# Shaping a nanobody interface with BgtE-5665

The target was BgtE-5665 from Blumeria: MKTFQIASIVAVLSFLKPIVAKKLFYCGPAEVSVEHVDSVAKYLWTHKIWTYQSDHEGAFPHYYGESDYGELRKFPLLPSGFVWTFGSFNHYVVSNEKGDYIKLYYVGTDGTVECDIPRD

The starting nanobody, numbered sequentially along its chain, was: QVKLQQSGGGLVQPGGSLRLSCAASESVSNIVYRGWYRQAPGNQRELVATITSKGREIYADSVKGRFTISRDNAKNTVYLQMNNLEPGDTAVYYCNLNVRVSEGDQDMYWGQGTQVTVSS

Structure prediction before any mutation:
Amino acid sequence: MKTFQIASIVAVLSFLKPIVAKKLFYCGPAEVSVEHVDSVAKYLWTHKIWTYQSDHEGAFPHYYGESDYGELRKFPLLPSGFVWTFGSFNHYVVSNEKGDYIKLYYVGTDGTVECDIPRD
Amino acid sequence: QVKLQQSGGGLVQPGGSLRLSCAASESVSNIVYRGWYRQAPGNQRELVATITSKGREIYADSVKGRFTISRDNAKNTVYLQMNNLEPGDTAVYYCNLNVRVSEGDQDMYWGQGTQVTVSS
Repeated sequence: MKTFQIASIVAVLSFLKPIVAKKLFYCGPAEVSVEHVDSVAKYLWTHKIWTYQSDHEGAFPHYYGESDYGELRKFPLLPSGFVWTFGSFNHYVVSNEKGDYIKLYYVGTDGTVECDIPRD
Repeated sequence: QVKLQQSGGGLVQPGGSLRLSCAASESVSNIVYRGWYRQAPGNQRELVATITSKGREIYADSVKGRFTISRDNAKNTVYLQMNNLEPGDTAVYYCNLNVRVSEGDQDMYWGQGTQVTVSS
């Protein structure tokens, strides 16, 4: 389960994805990849809830609430494409386990804004 | 403005028990969850336990089987029963309340903190 499975799976998926054009869009002041949003949306369900601690934002994946799509959880998203594990963030993803509910939010100075994820 | 008032901490011998309380100053609608975090000097604040609005309880591995979170909605209060306390449980304990403001926006409120010291 340890190093082999995690590293090998990520490497294989990365290798297979060069055929798909990277789709970018703005969410608040940052440019974000649709692929990265979808990756984070799946990633947060591969970890135990409350695994990653923050100073004042609680722990992540974070219980978001219940919906017609089942339980929703949120996880920080870094526009850079790296996976958040600690520190500040201005974006987060909300998703259900099935993966048919995915939302992206930006936390700005005037409040939280839902970003439209381009879907083709 | 809702305020969280904590009580019930103190000094206890290893193997002892304490019950922490956290009362909200007023009834709060749209509660997503309530919880307890703790922070020892030099460490990151870490989650201890949460109870969702649907009553699901989630515990950190380090306290599972020893701590119990509960609530009394009529009193706007959340409790943490801590049994079989160990020196490693020494920390300032913070309750928190997570409230839905709008879709994509949650507010977190924190109590003032309660010192728990486990020492022989």

All structures and binding outcomes here were computed by a prediction model, not measured.

## The three binding loops

With Lys54Tyr in place in CDR2, the target was predicted to be engaged better than by the starting design. Both the lysine and the tyrosine lay against target Glu66, while binder Arg100 lost its packing and a hydrogen bond with target Tyr64. A broad ring with a polar tip may have suited this spot, although the contacts did not clearly explain the gain. This mutant became the parent, the design on which further replacements were made.

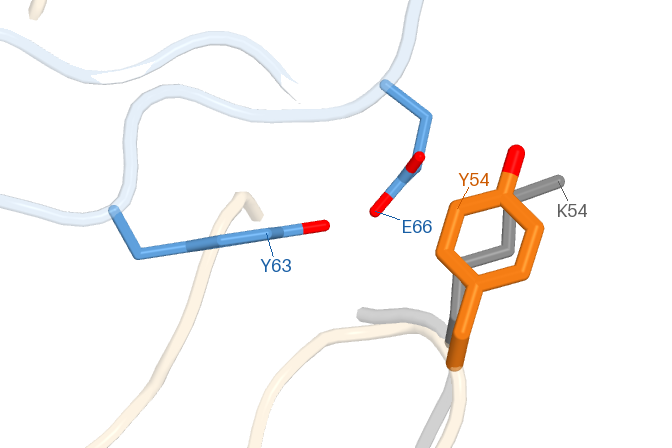
Lys54Tyr beside target Tyr63 and Glu66, with the old side chain in gray, the new one in orange and target residues in blue. In every panel, a dashed line is a polar contact in that particular model; the text counts only contacts that most of the models share.

Gly104Phe, in CDR3, led to a large loss of predicted affinity. The backbone kept its hydrogen bonds to target Tyr64 and Tyr92, and the new ring added packing against target Tyr105 and Glu114, so the contacts did not account for the loss. Glycine can adopt backbone shapes that strain other residues, and the loop may have needed that freedom. The parent was kept, as it was after every loss.

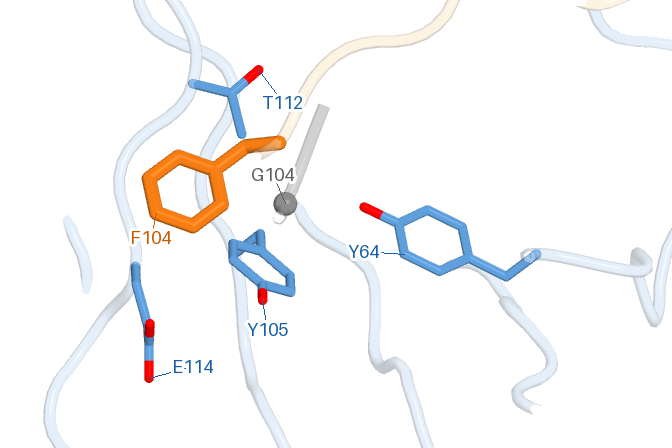
Gly104Phe with target Tyr64, Tyr105, Thr112 and Glu114.

The Tyr33Asp replacement in CDR1 seemed to hurt predicted binding badly. The tyrosine had rested against target Trp50, His62 and Tyr63 and formed a hydrogen bond to that histidine, whereas aspartate touched only Tyr63. A short, charged side chain was probably a poor substitute for a ring among these aromatic residues.

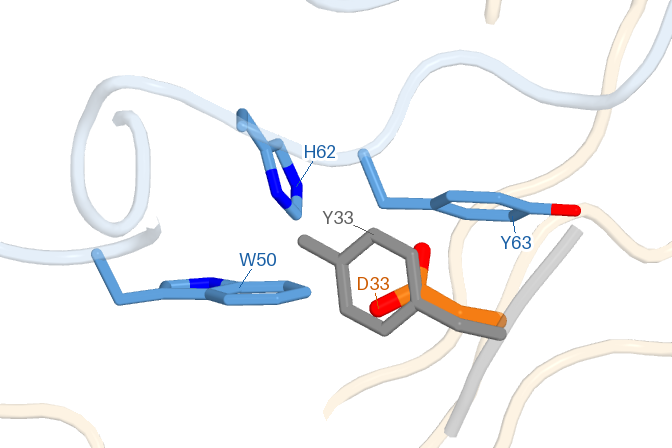
Tyr33Asp with target Trp50, His62 and Tyr63.

The modeled complex suggested that Gln106Arg, in CDR3, greatly loosened binding relative to the parent. Glutamine had lain against target Tyr64, but the mutant could not be placed reliably on the target. Arginine's extra length or positive charge may have been unwelcome, though there were no dependable new contacts to confirm it.

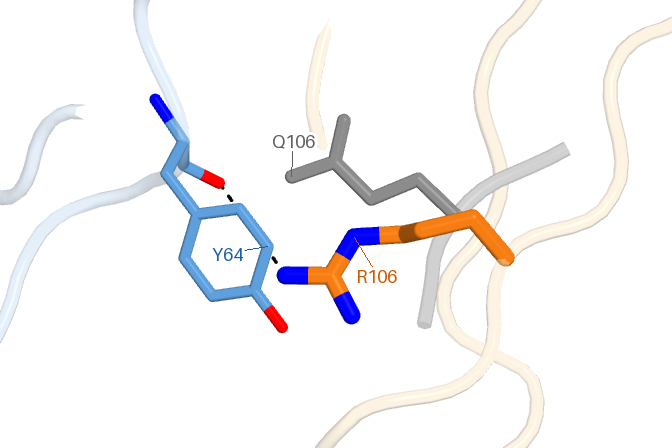
Gln106Arg beside target Tyr64.

## Around the target's aromatic patch

Tyr33Phe + Glu103Ile + Met108Ala was expected to weaken binding severely. In the parent, Tyr33 had hydrogen-bonded to target His62, while in CDR3 Met108 had leaned on target Glu57 and Glu103 had only grazed the target. The mutant gave up a hydroxyl, a charge and a long nonpolar side chain together, and its binding position became uncertain. No single replacement could be blamed.

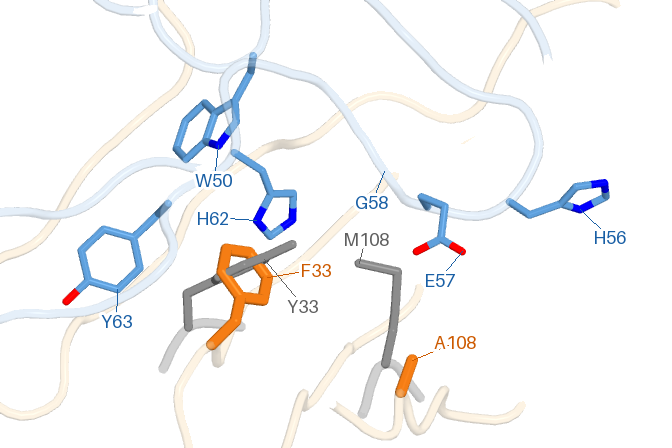
Tyr33Phe and Met108Ala with target Trp50, Glu57, His62, Tyr63 and nearby residues.

The Tyr33Leu + Thr52Ala + Ile58Leu mutant was compared with the parent, and its predicted binding was judged far worse. Tyr33 and the CDR2 residue Thr52 had both met target Tyr63, while Ile58, also in CDR2, had brushed target Ile49 and Trp50. No trustworthy arrangement emerged for the mutant. Purely aliphatic side chains may have covered this patch less well, but their separate effects were unknown.

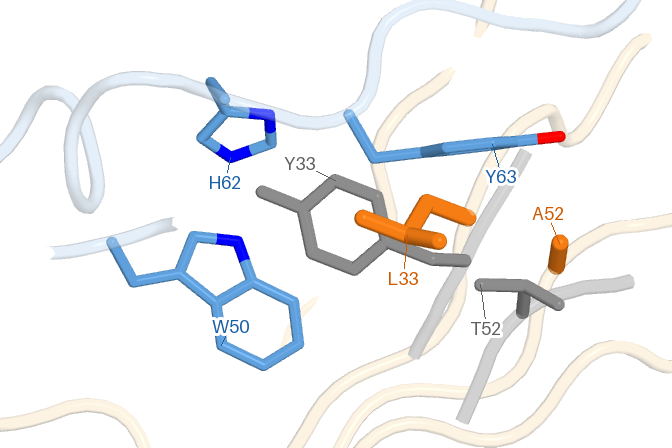
Tyr33Leu and Thr52Ala with target Trp50, His62 and Tyr63.

With Thr50Gln in CDR2, the modeled nanobody engaged the target far less well than the parent did. The binder's threonine had sat against target Trp50, and with glutamine the model found no convincing fit. A compact, branched side chain may have fitted beside the indole ring better than a longer, flexible amide.

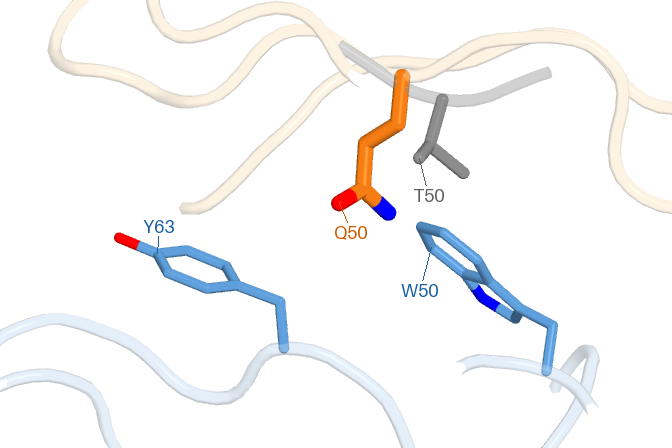
Binder Thr50Gln beside target Trp50 and Tyr63.

Asn98Thr, in CDR3, brought a loss of predicted affinity. Asparagine had made only glancing contact with target His62, and threonine made no consistent contact with the target. New contacts from binder Arg100 and Glu103 to target Tyr64 did not compensate. The asparagine may have mattered more for the shape of the loop than for direct contact.

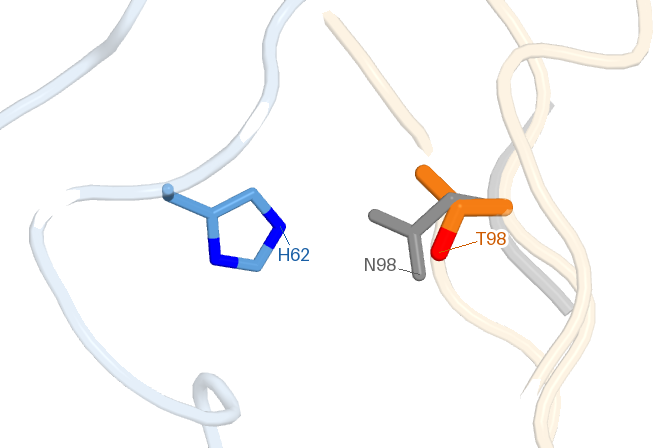
Asn98Thr near target His62.

The Tyr33Gln + Thr50Val + Gln106Met combination appeared to do great harm to predicted binding. It altered all three loops, at residues that had covered target Trp50, His62, Tyr63 and Tyr64, and left the complex poorly defined. Losing the ring at binder position 33 was a plausible cause, given the aspartate result, but the other replacements could also have contributed.

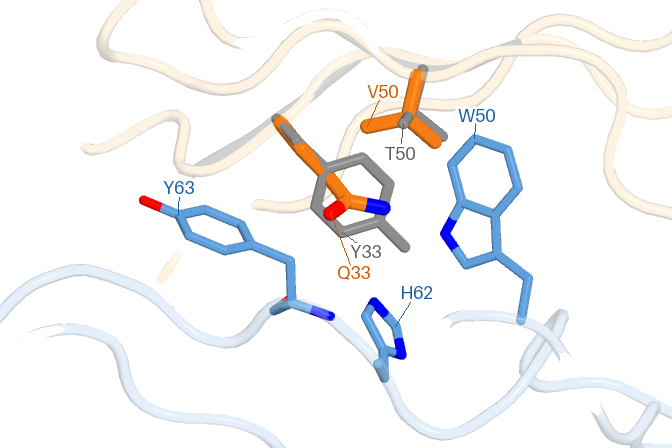
Tyr33Gln and Thr50Val with target Trp50, His62 and Tyr63.

Modeling suggested that Tyr33Ser + Tyr54Lys + Gly104Pro made binding much looser. Serine kept the hydrogen bond to target His62 without the ring's packing, and the restored lysine scarcely reached target Glu66. Proline, which has no backbone NH, touched target Val113 instead of hydrogen-bonding to target Tyr64 and Tyr92. The nanobody shifted, losing framework packing against target Gln53 and the salt bridge from binder Asp61 to target Lys48. Changes in the loops had thus disturbed framework contacts too.

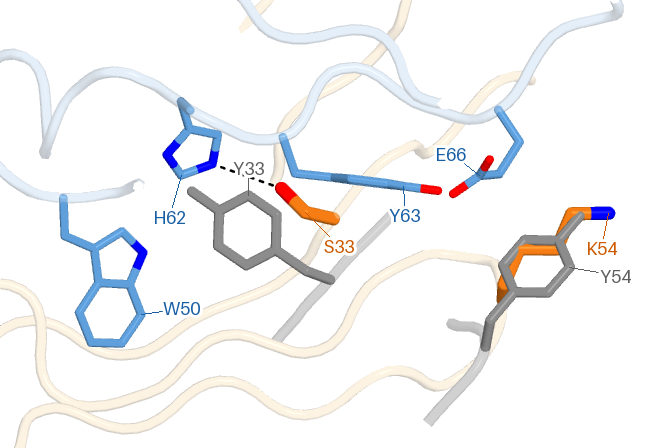
Tyr33Ser and Tyr54Lys with target Trp50, His62, Tyr63 and Glu66.

## CDR2 and the target's glutamates

The prediction for Tyr54Phe was that it weakened binding. Phenylalanine lay against target Glu66 just as tyrosine had, and binder Arg100 regained its earlier contacts with target Tyr64. The two rings differ only by a hydroxyl, so that polar group probably suited the acidic surroundings, although no hydrogen bond from it was seen.

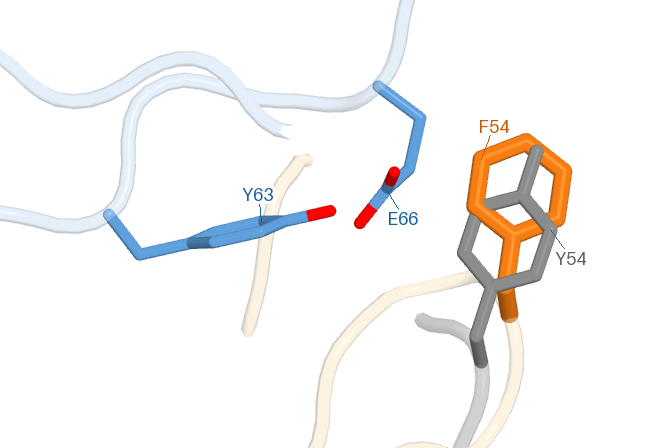
Tyr54Phe beside target Tyr63 and Glu66.

When Thr52Arg was weighed against the parent, its computed binding was judged better. Arginine preserved the threonine's contact with target Tyr63 and reached far enough to form salt bridges with target Glu66 and Glu71. Those attractions presumably outweighed the like charge of nearby target Arg73. This mutant, carrying Tyr54 and Arg52, became the parent.

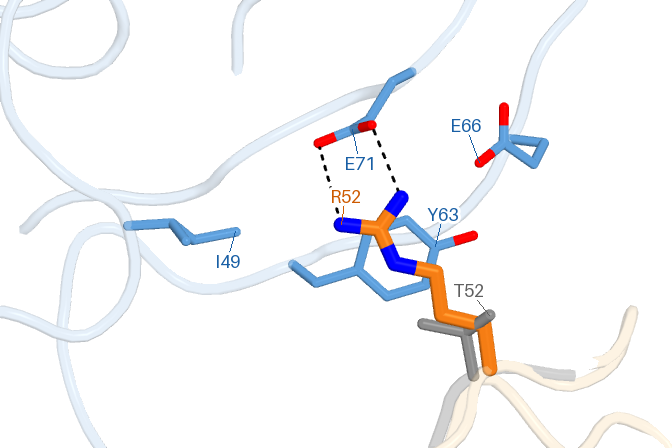
Thr52Arg with target Ile49, Tyr63, Glu66 and Glu71.

## CDR3 and the target's tyrosines

With Glu103Asp in place, predicted engagement of the target was far worse than in the new parent. Glutamate had hydrogen-bonded to target Tyr101 despite lying near target Glu114, whereas aspartate only skimmed target Tyr105 and Thr112. Binder Arg100 and Asp105 also lost contacts with target Tyr64. Since the charge was unchanged, the shorter reach may have unsettled the loop in this parent.

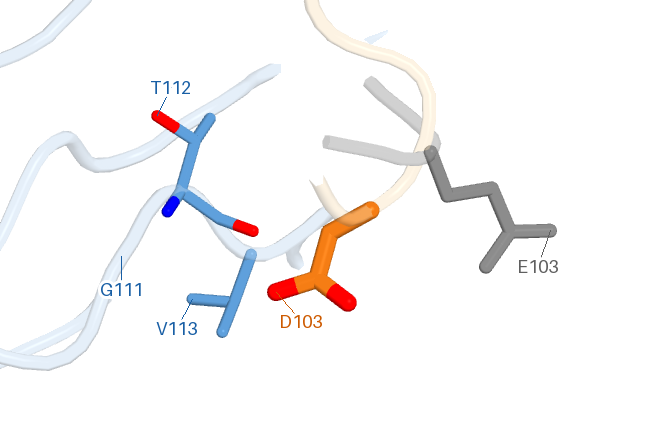
Glu103Asp with target Gly111, Thr112 and Val113, the old binder laid onto the new pose.

Glu103Lys gave a steep drop in predicted affinity. It removed the carboxylate that had bonded to target Tyr101, and the model could not settle on a binding position. A positive charge near target Glu114 looked attractive on paper, but one neighboring charge was evidently a poor guide to what the loop tolerated.

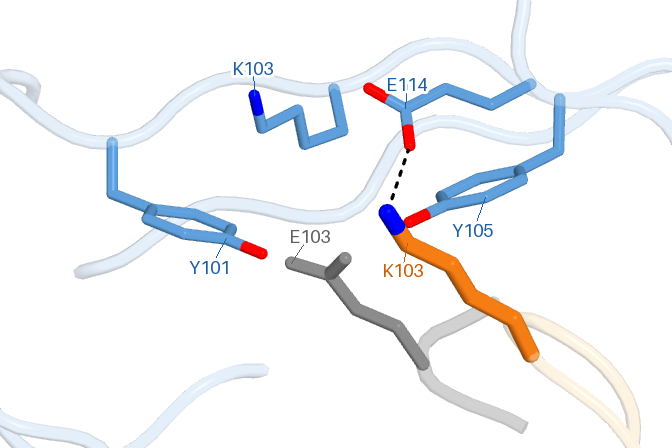
Binder Glu103Lys with target Tyr101, Lys103, Tyr105 and Glu114.

The Arg52Ala + Arg100Lys + Glu103Asp combination seemed to help predicted binding. Alanine still touched target Tyr63 but gave up the salt bridges. Lys100 lost the arginine's hydrogen bonds and packing with target Tyr64 and merely brushed target Glu66, while Asp103 had only light contact with target Tyr64, Val94 and Tyr101. Meanwhile, binder Gln106 gained a backbone hydrogen bond to target Tyr64 as binder Asp105 lost one.

CDR3 may have settled differently, but the contacts did not explain the gain, and no one replacement could take the credit. Glu103Asp had been very costly alone, so its effect apparently depended on its companions. All three replacements passed into the new parent.

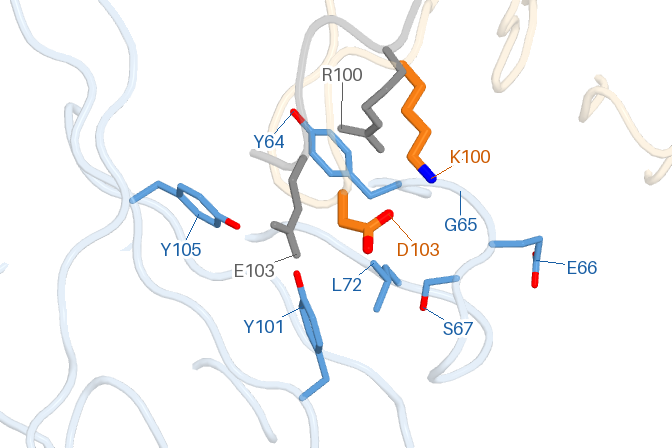
Glu103Asp and Arg100Lys with target Tyr64, Glu66, Tyr101, Tyr105 and nearby residues.

## The target strands at His62 and Glu71

The modeled complex indicated that Tyr33Gln greatly loosened binding relative to this parent. Tyrosine had still spanned target Trp50, His62 and Tyr63, and the mutant had no reliable placement. Glutamine can form hydrogen bonds but lacks a broad aromatic face, which suggested that polarity alone was insufficient here.

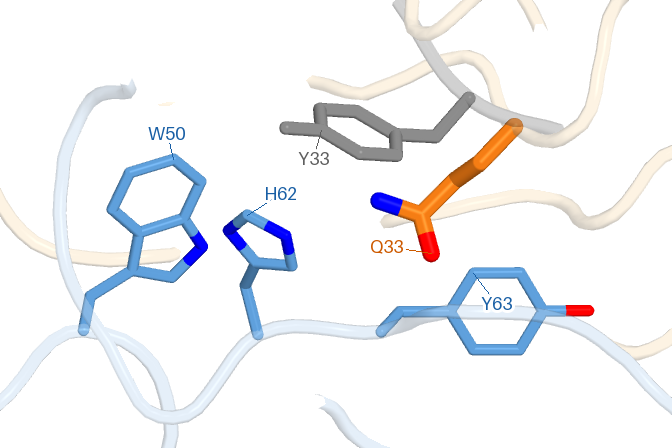
Tyr33Gln with target Trp50, His62 and Tyr63.

Asn98Leu was expected to weaken binding sharply. Like asparagine, leucine hardly touched target His62, and it also grazed target Tyr63. Although some contacts formed elsewhere, hydrogen bonds were lost from binder Tyr33 to target His62 and from the backbone of binder Leu47 to target Gln53. As with threonine, the harm was probably indirect, with asparagine helping to position other residues.

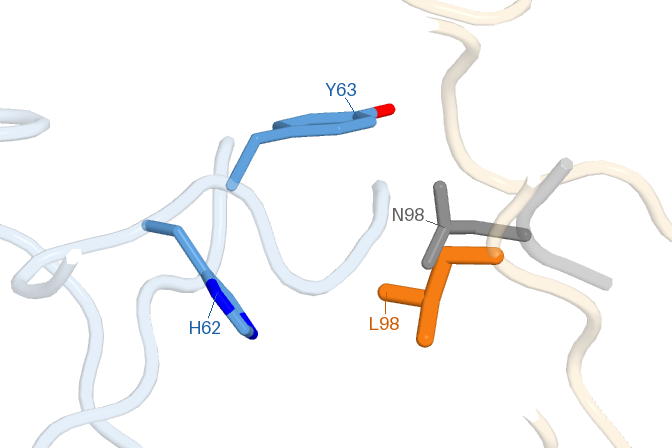
Asn98Leu near target His62 and Tyr63.

The CDR2 mutant Arg56Met was set against the parent, and its predicted binding was judged far worse. Arginine had formed a salt bridge with target Glu71 despite the proximity of target Arg73. Methionine offered a long side chain without the charge, and the binding position became uncertain, which pointed to the salt bridge as an important anchor.

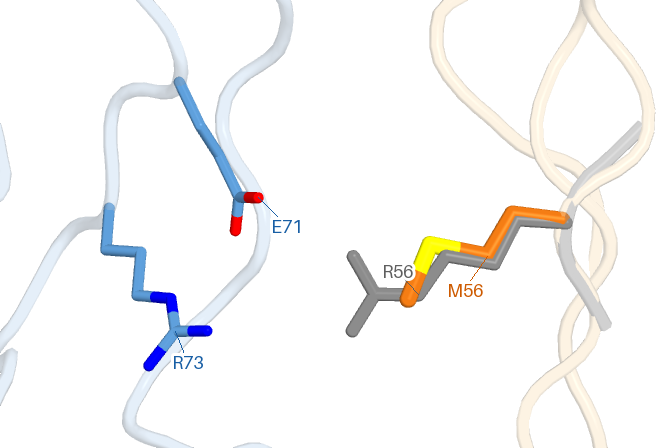
Arg56Met with target Glu71 and Arg73, the mutant laid onto the parent's pose.

## The whole interface

The best design carried Thr52Ala + Lys54Tyr + Arg100Lys + Glu103Asp relative to the start. Its predicted binding was far better than the starting nanobody's, and its interface was modeled with moderate confidence.

Its sequence was: QVKLQQSGGGLVQPGGSLRLSCAASESVSNIVYRGWYRQAPGNQRELVATIASYGREIYADSVKGRFTISRDNAKNTVYLQMNNLEPGDTAVYYCNLNVKVSDGDQDMYWGQGTQVTVSS

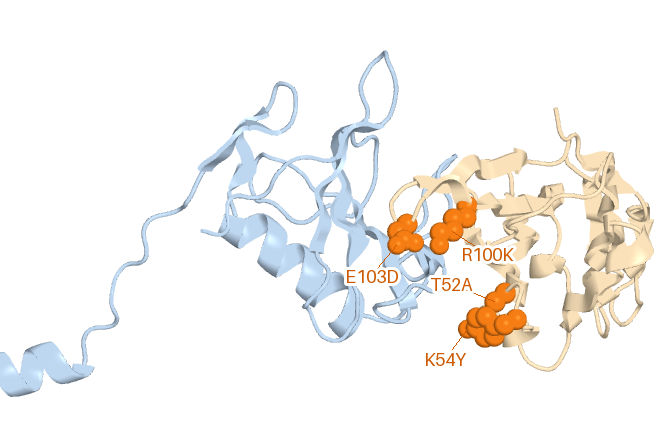
The final complex, with the target in pale blue, the binder in pale orange and side chains that differ from the start as orange spheres.

The predictions favored a binder that covered target Trp50, His62 and Tyr63, with Tyr33 supplying both a ring and a hydrogen bond, supported by compact Val32 and Thr50. In CDR2 they favored a hydroxyl-bearing ring at position 54 beside target Glu66 and a positive arginine at position 56 for target Glu71. Position 52 was more adaptable, accepting arginine alone or alanine alongside the CDR3 replacements.

In CDR3, the preferred design kept the small amide of Asn98, with Gly104 and Gln106 making backbone hydrogen bonds to target Tyr92 and Tyr64, respectively. Lys100 and Asp103 were favored only as a set with Ala52. The framework contributed Leu47 against target Trp50 and Asp61 paired with target Lys48, though neither was varied.

The predictions argued against removing the ring at binder position 33, lengthening position 50 to glutamine, neutralizing position 56, replacing Asn98, adding bulk at position 104, or placing a positive charge at position 103 or 106.